# Replacements in a minibinder against nicotinate-nucleotide diphosphorylase

An arginine on a helix of bacterial nicotinate-nucleotide diphosphorylase (carboxylating) stood out at the site studied here: a salt bridge and several hydrogen bonds from a 69-residue minibinder converged on it. Nothing was tested in an assay, and all structures and effects on binding were predictions from a model.

Target sequence: MMQSAAMYEQIRSTGLVRRLLELARDEDLGPAHRDLTSELFCEGGATVRCAVVARHDCVVCGLGAGADVIEVFGCQDDVHWTAMARDGDSVRRGEHVALIEGLRRGVLGVERTLLNLVGRLSGVATQTSRYLDAMGPGVRSVLCDTRKTTPGMRVLEKYAVVCGGGVSHRMGLYDAVLVKDNHLAGVPLEALAERIEQMARRARAEPGCAFVEVEVDGPAQFERLCEVGPGLVQIALLDNFAVADLRAAVEMRDRRCPGLLIEASGGVKLQTIRAVAQTGVDRISVGALTHSAVSADFGLDAL

Starting binder: MKRPMKLLESDQKAVAFLIAQLGNGRQVTSMAKVTDMDTGEKYLAPLNIAKDEDGNVTLELDQDRLEKL

Folding the sequences together gives this model.
Amino acid sequence: MMQSAAMYEQIRSTGLVRRLLELARDEDLGPAHRDLTSELFCEGGATVRCAVVARHDCVVCGLGAGADVIEVFGCQDDVHWTAMARDGDSVRRGEHVALIEGLRRGVLGVERTLLNLVGRLSGVATQTSRYLDAMGPGVRSVLCDTRKTTPGMRVLEKYAVVCGGGVSHRMGLYDAVLVKDNHLAGVPLEALAERIEQMARRARAEPGCAFVEVEVDGPAQFERLCEVGPGLVQIALLDNFAVADLRAAVEMRDRRCPGLLIEASGGVKLQTIRAVAQTGVDRISVGALTHSAVSADFGLDAL
Amino acid sequence: MKRPMKLLESDQKAVAFLIAQLGNGRQVTSMAKVTDMDTGEKYLAPLNIAKDEDGNVTLELDQDRLEKL
Repeated sequence: MMQSAAMYEQIRSTGLVRRLLELARDEDLGPAHRDLTSELFCEGGATVRCAVVARHDCVVCGLGAGADVIEVFGCQDDVHWTAMARDGDSVRRGEHVALIEGLRRGVLGVERTLLNLVGRLSGVATQTSRYLDAMGPGVRSVLCDTRKTTPGMRVLEKYAVVCGGGVSHRMGLYDAVLVKDNHLAGVPLEALAERIEQMARRARAEPGCAFVEVEVDGPAQFERLCEVGPGLVQIALLDNFAVADLRAAVEMRDRRCPGLLIEASGGVKLQTIRAVAQTGVDRISVGALTHSAVSADFGLDAL
Repeated sequence: MKRPMKLLESDQKAVAFLIAQLGNGRQVTSMAKVTDMDTGEKYLAPLNIAKDEDGNVTLELDQDRLEKL
């Protein structure tokens, strides 16, 4: 598995992380970039050493961004960040995960943005770890994120899912074609396989298309999908299938189109994910890894 | 003997992605875009990506089913 530092660098290179951090800076400091409280009440030159401390057990994520926050806030010459854990580590309550030190006004100026980011991303990573644990051993399924992410934070939340042990789709939604069930609406079942094949061939011929995924709404459409020529469709997304229907689809796939991956999606909960994984589906996508994750609680303690 | 074929860069990345999606003992087939290294011609051809129970990956391109792009 790729190290978290290399994964963070990939999302940093998009430029989207920086734009988000600039927004956070502007929220805290306004367009003039002023921290009036610190200007009025902090002694000039006073320094501080603080630890970022986990307030409960969690999987930490966001430490890779600490230096970027400091740079965006413009205090990189006066404030220094040292990670004491790696993104993806399990940490316990009271554990020091990073050191931030330097001019007090700089440390206090970045504090809320740092803690918000680490708390949010750690919440997503922790949620992912919990779902993975509930999936349990002896299954072939991988746990995937979805597009149901916090506006503006998708690249970071997908990074956090990977830090929690999940697998992310590439961020390039434009390098995969997803044929939704509504694109197939009105196509009779007898014509469905031919229509899917035509669409998949056109998509696969495009230089930027990396793979084709097709969403089906029930077993009848899935059966027709199995009639499409091999390799044209890589992933079948089975939206809101009952466990028995997932199992039947896997059995049919094994007989008729063994080169097709099956993804289960829709309504998957901690209590049900084990049963879904035991059907033999290859991928399980869970929106709750992101949209329902509770932020973890971190604080800044003077040393 | 099969012709020397090279995956387009986007398909190299897609293969890495698909391997990551693949559990042990599973396989996926993708109509991959390839370039004939001798002629420069581009084709679509079935590529099978399989992962055994130990996590070892094998790739097999079916050159009997090249489709010219």

That arginine was the target's Arg204. The binder met the site mainly with its first helix and second strand. Below, residues numbered up to 69 are the binder's, and those from 140 upward are the target's. Each round altered the template, the best design so far, and was judged against it.

## Round 1: arginine in place of Val28

This replacement was predicted to weaken binding greatly. Val28, in the second strand, had rested against the target's Gln234 and Leu261, and the variant could not be placed reliably. A long, charged side chain probably suited this partly nonpolar spot poorly. Valine stayed.

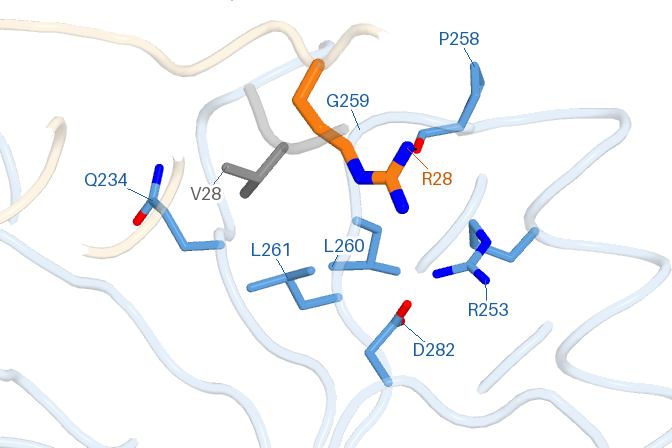
Arginine in place of Val28 near the target's Gln234 and Leu261, with the old side chain gray, the new one orange and target residues blue. Throughout, dashed lines are the polar contacts of just the one model drawn; the text goes by what most predictions agree on, which may be fewer bonds.

## Round 2: histidine in place of Asn24, leucine in place of Glu53

The predicted effect of these loop replacements was negative, and both were dropped. Histidine preserved the backbone hydrogen bond from position 24 to the target's Arg140. Leucine gave up Glu53's salt bridge and only grazed that arginine, though neither change was isolated.

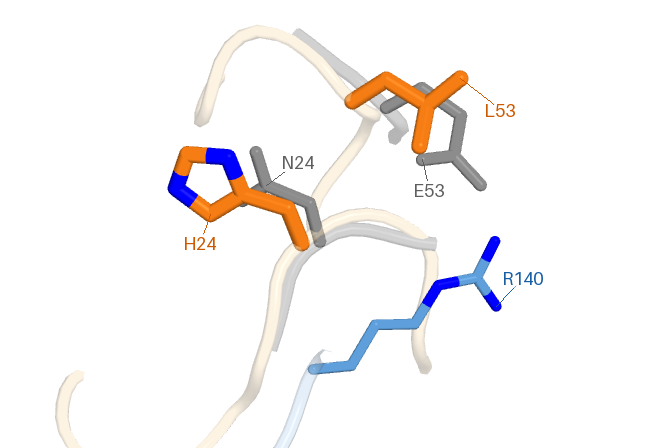
Histidine in place of Asn24 and leucine in place of Glu53, with the target's Arg140.

## Round 3: glutamine in place of Asp11, valine in place of Met31

Together these were predicted to be harmless, without improving on the template. In the first helix, glutamine lost Asp11's salt bridge to Arg204. In the strand, valine kept methionine's backbone hydrogen bonds to Arg204 and Gly231 and its contact with Gly231 and Leu232, while Thr29 gained contact with Gly259. Neither was adopted.

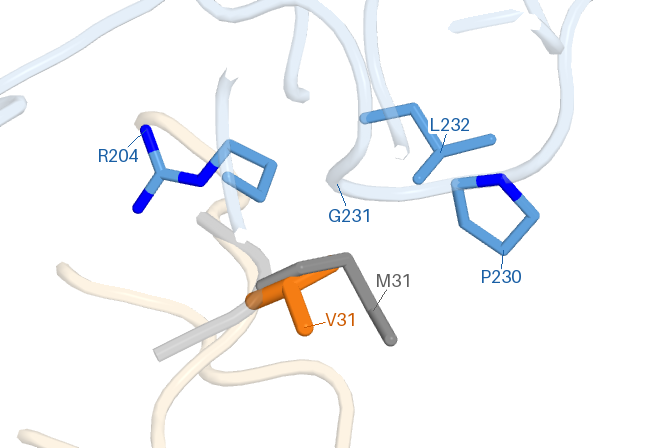
Valine in place of Met31, with the target's Arg204, Gly231 and Leu232.

## Round 4: alanine in place of Leu18, valine in place of Ala20

This pair in the first helix was expected to hurt badly and was discarded. Leu18 had lain against Gln234, while Ala20 hardly reached Val167. No dependable binding arrangement emerged. Shortening leucine may have removed needed packing, but valine, a weaker helix former than alanine, could have contributed.

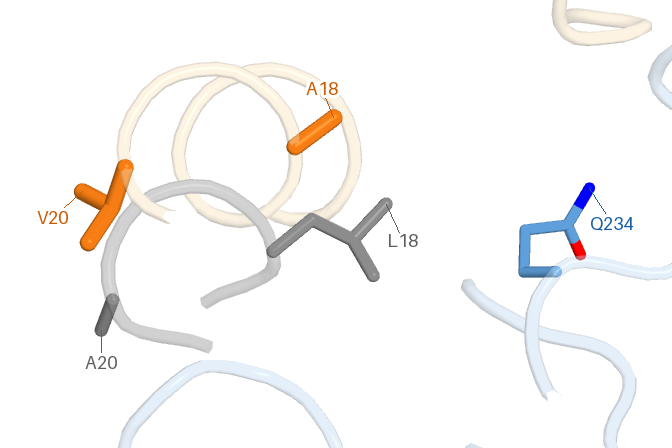
Alanine in place of Leu18 and valine in place of Ala20, with the target's Gln234.

## Round 5: leucine in place of Ser30

Leucine was predicted to strengthen binding and entered the template. Serine, in the second strand, had hydrogen-bonded to Arg204 and touched Gln234; leucine leaned on both. Arginine and glutamine have nonpolar stems beneath their polar tips, and covering these may have outweighed the lost hydrogen bond.

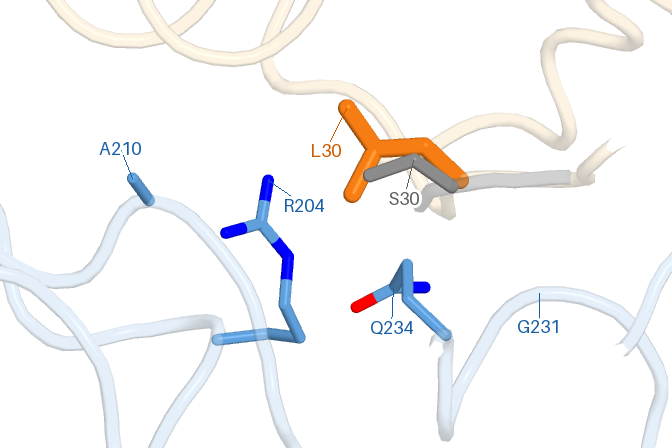
Leucine in place of Ser30, with the target's Arg204 and Gln234.

## Round 6: tyrosine in place of Glu53

This loop replacement was predicted to be harmful. The ring lay against Arg140, where glutamate had formed a salt bridge. Aromatic rings often pair well with arginine, but here the contact apparently did not repay the exchange. The template was unchanged.

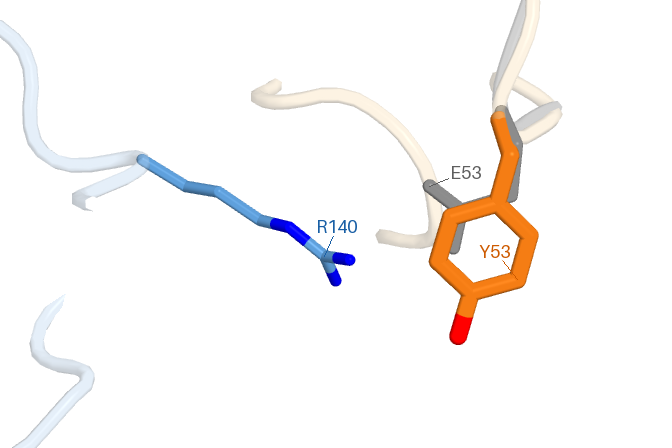
Tyrosine in place of Glu53, with the target's Arg140.

## Round 7: glutamine in place of Glu53

Glutamine was predicted to be tolerated, with no gain, so glutamate remained. The salt bridge to Arg140 vanished, and no lasting contact replaced it. That bridge therefore seemed dispensable, and the earlier setbacks with leucine and tyrosine may have reflected a preference for flexible, polar side chains in this loop.

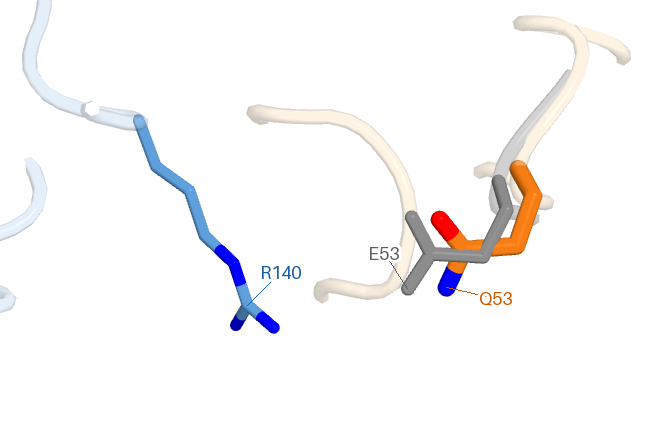
Glutamine in place of Glu53, with the target's Arg140.

## Round 8: threonine in place of Val28, valine in place of Ala32

These strand replacements were predicted to weaken binding and were set aside. Threonine still met Leu261 and hydrogen-bonded to the Gly259 backbone, but lost Gln234. Position 32 lost its faint touch on Arg204. Leu22 gained contact with Leu261, while Phe17, Gln21 and Gln27 lost packing. Added polarity at position 28 was a plausible cause, though not an isolated one.

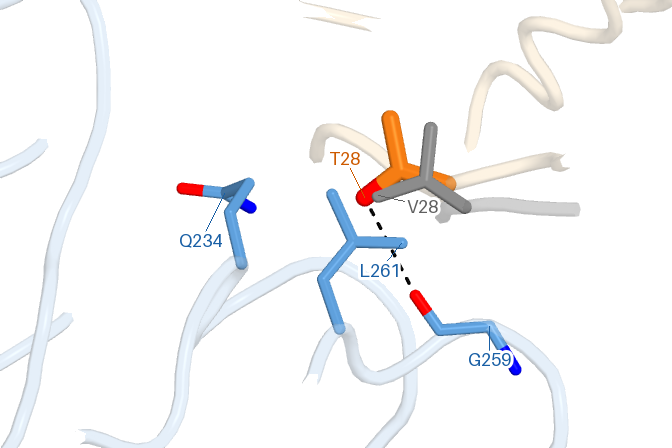
Threonine in place of Val28, with the target's Gln234, Gly259 and Leu261.

## Round 9: phenylalanine in place of Leu22, tyrosine in place of Arg26

The predicted effect was positive, and both joined the template. In the loop, phenylalanine settled against Leu261, which leucine had only brushed. In the strand, Arg26 had formed salt bridges with Asp254 and Asp282 but sat near the like-charged Arg253. Tyrosine instead contacted Arg140, Arg253, Leu261 and Asp282, hydrogen-bonding to Arg253 and the Gly259 backbone. Leu18 also reached Phe211, although some contacts elsewhere lapsed. Fuller packing or relief of repulsion could have explained the gain.

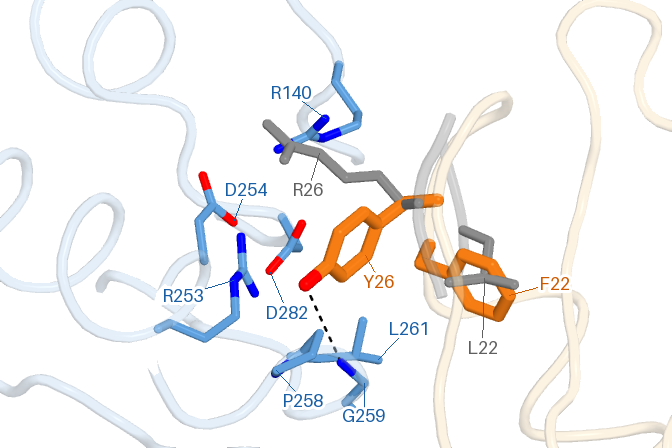
Phenylalanine in place of Leu22 and tyrosine in place of Arg26, with the target's Arg140, Arg253, Leu261 and Asp282.

## Round 10: threonine in place of Leu18, serine in place of Gln27

This combination was predicted to be severely damaging and was rejected. Helical Leu18 had contacted Phe211 and Gln234, whereas Gln27, in the strand, only skimmed the target. The variant's position was left uncertain. As in round 4, suspicion fell on shortening Leu18, but a second change again clouded the reading.

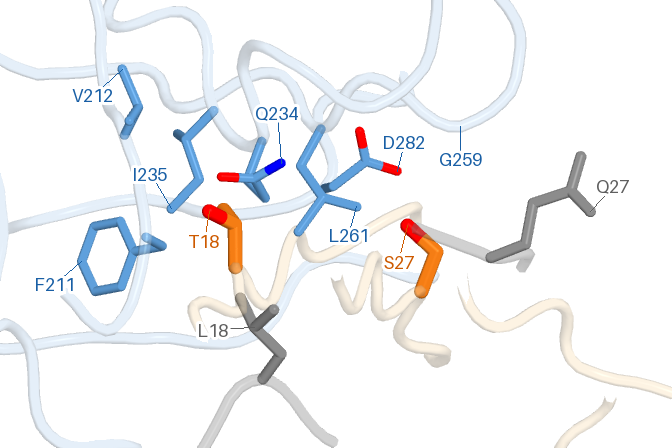
Threonine in place of Leu18 and serine in place of Gln27, laid onto the template's pose near the target's Phe211, Gln234 and Leu261.

## Round 11: histidine in place of Gln27, tryptophan in place of Leu30

A large weakening of binding was predicted for this strand pair, so neither was kept. Histidine made no persistent contact. Tryptophan still touched Arg204 and Gln234, but the binder shifted: Leu8, Ser10 and Phe17 gained contacts, while Tyr26 left Arg253 and Gln21 lost a backbone hydrogen bond to Arg283. The indole may have been too bulky for a space that suited leucine.

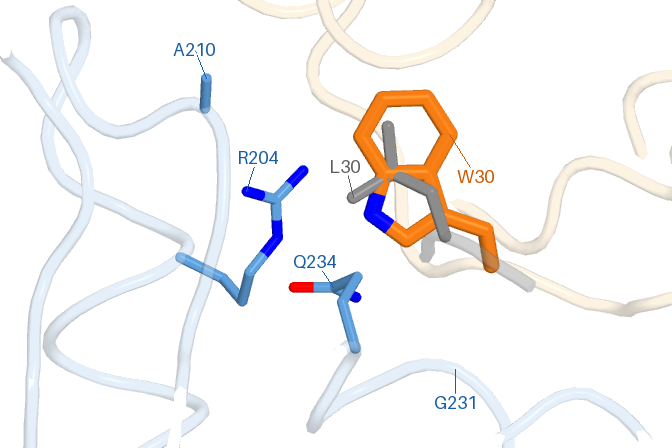
Tryptophan in place of Leu30, with the target's Arg204 and Gln234.

## Round 12: phenylalanine in place of Met31

Phenylalanine was expected to hurt greatly, and methionine was retained. Met31 had tied the strand to Arg204 and Gly231 through its backbone while lying against Gly231 and Leu232. The variant yielded no trustworthy placement. Since valine had been accommodated, a rigid ring perhaps obstructed this close approach.

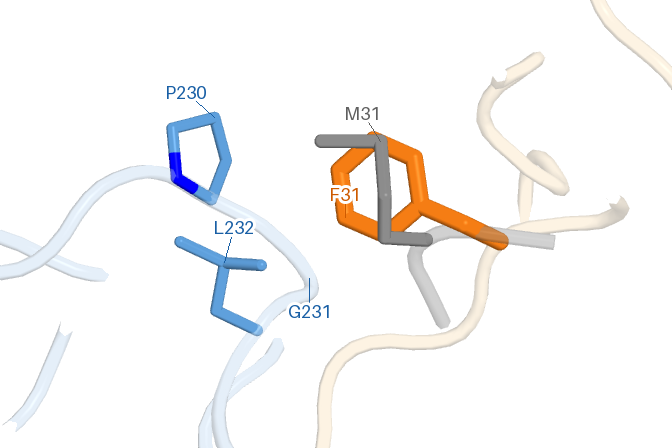
Phenylalanine in place of Met31, laid onto the template's pose beside the target's Pro230, Gly231 and Leu232.

## Round 13: proline in place of Ala20, arginine in place of Tyr26

The pair was predicted to be advantageous and became the template. Proline, in the first helix, only grazed Val142 and Val167. The restored arginine traded tyrosine's broad contacts for a salt bridge to Asp282 and a hydrogen bond to the Pro258 backbone, again near Arg253. Gln27 regained Pro258. The contacts did not clearly explain the gain, particularly as proline usually disturbs helices.

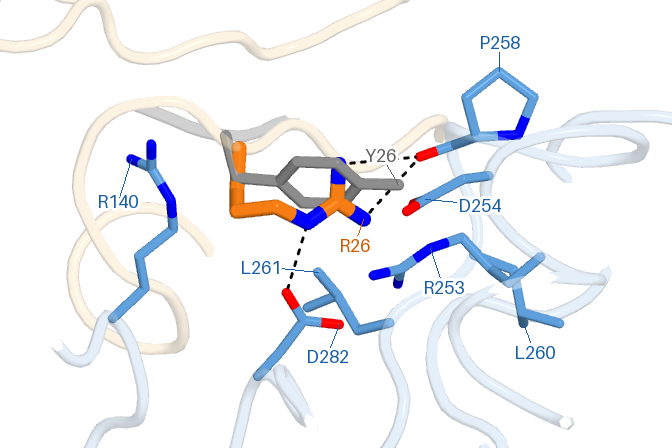
Arginine in place of Tyr26, with the target's Arg253, Pro258 and Asp282.

## Round 14: tryptophan in place of Glu67

The predicted effect was strongly negative. Glu67, in a loop near the binder's C-terminus, had formed a salt bridge with Arg201, and tryptophan found no steady partner. Both the lost charge pair and an exposed nonpolar ring may have been costly. Glutamate stayed.

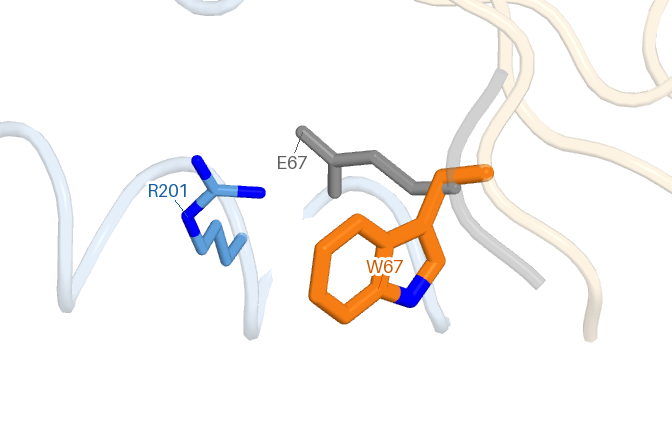
Tryptophan in place of Glu67, with the target's Arg201.

## Round 15: histidine in place of Met31, isoleucine in place of Lys33

These strand replacements were predicted to be very harmful and were not carried forward. Histidine preserved methionine's contacts. Isoleucine removed a like charge near Arg204, but also lost lysine's hydrogen bond to that residue's backbone. The missing bond or another ring at position 31 could have been responsible.

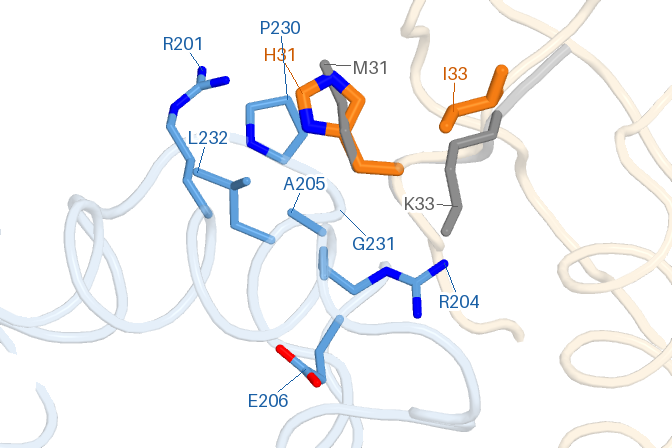
Histidine in place of Met31 and isoleucine in place of Lys33, with the target's Arg204, Gly231 and Leu232.

## Round 16: phenylalanine in place of Leu18

This helix replacement was predicted to weaken binding, so leucine remained. The ring kept Phe211 and Gln234 and reached Leu261, while Arg65 met Pro230. However, Ala14 lost Ala210, Leu30 lost Gln234, and Lys33 lost its hydrogen bond to Arg204. The extra bulk apparently unsettled its neighbors.

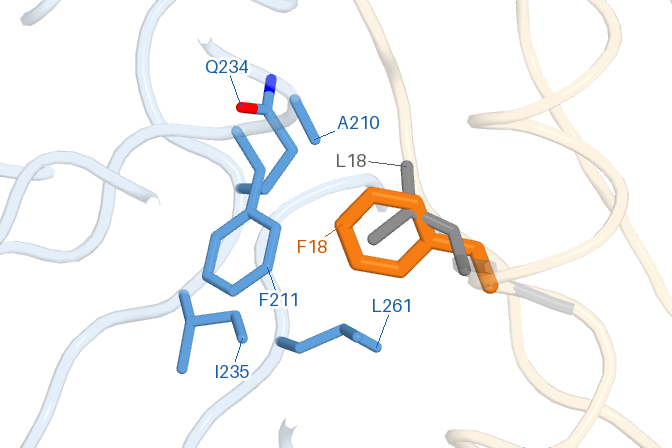
Phenylalanine in place of Leu18, with the target's Phe211, Gln234 and Leu261.

## The resulting design

The round 13 template was the best overall. It differed from the start by Pro20, Phe22 and Leu30, and was predicted to bind far better, with a confidently modelled interface.

Final binder: MKRPMKLLESDQKAVAFLIPQFGNGRQVTLMAKVTDMDTGEKYLAPLNIAKDEDGNVTLELDQDRLEKL

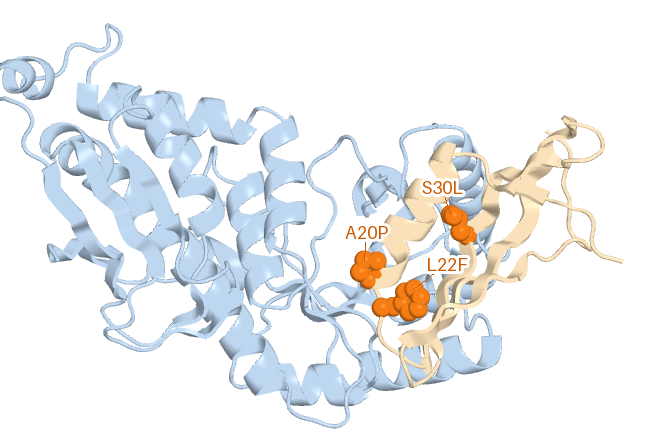
The final complex, with the target pale blue, the binder pale orange and side chains that differ from the start as orange spheres.

## What the target wanted from a binder

The predictions favored a strand held by backbone hydrogen bonds from binder positions 29 and 31, with modestly sized nonpolar side chains around the target's Gln234: leucine at 18 and 30, and valine at 28. Position 31 accepted methionine or valine. Phe22 against Leu261, Pro20, and Arg26 opposite Asp282 belonged to the best combination, although none was tested alone.

Among the polar positions, the predictions favored keeping Glu67 opposite Arg201 and, less certainly, Lys33 beside the Arg204 backbone. Position 53 took glutamate or glutamine. They argued against arginine at 28 and aromatic rings at 18, 31, 53 and 67, and, from paired replacements only, against shortening Leu18 or placing tryptophan at 30.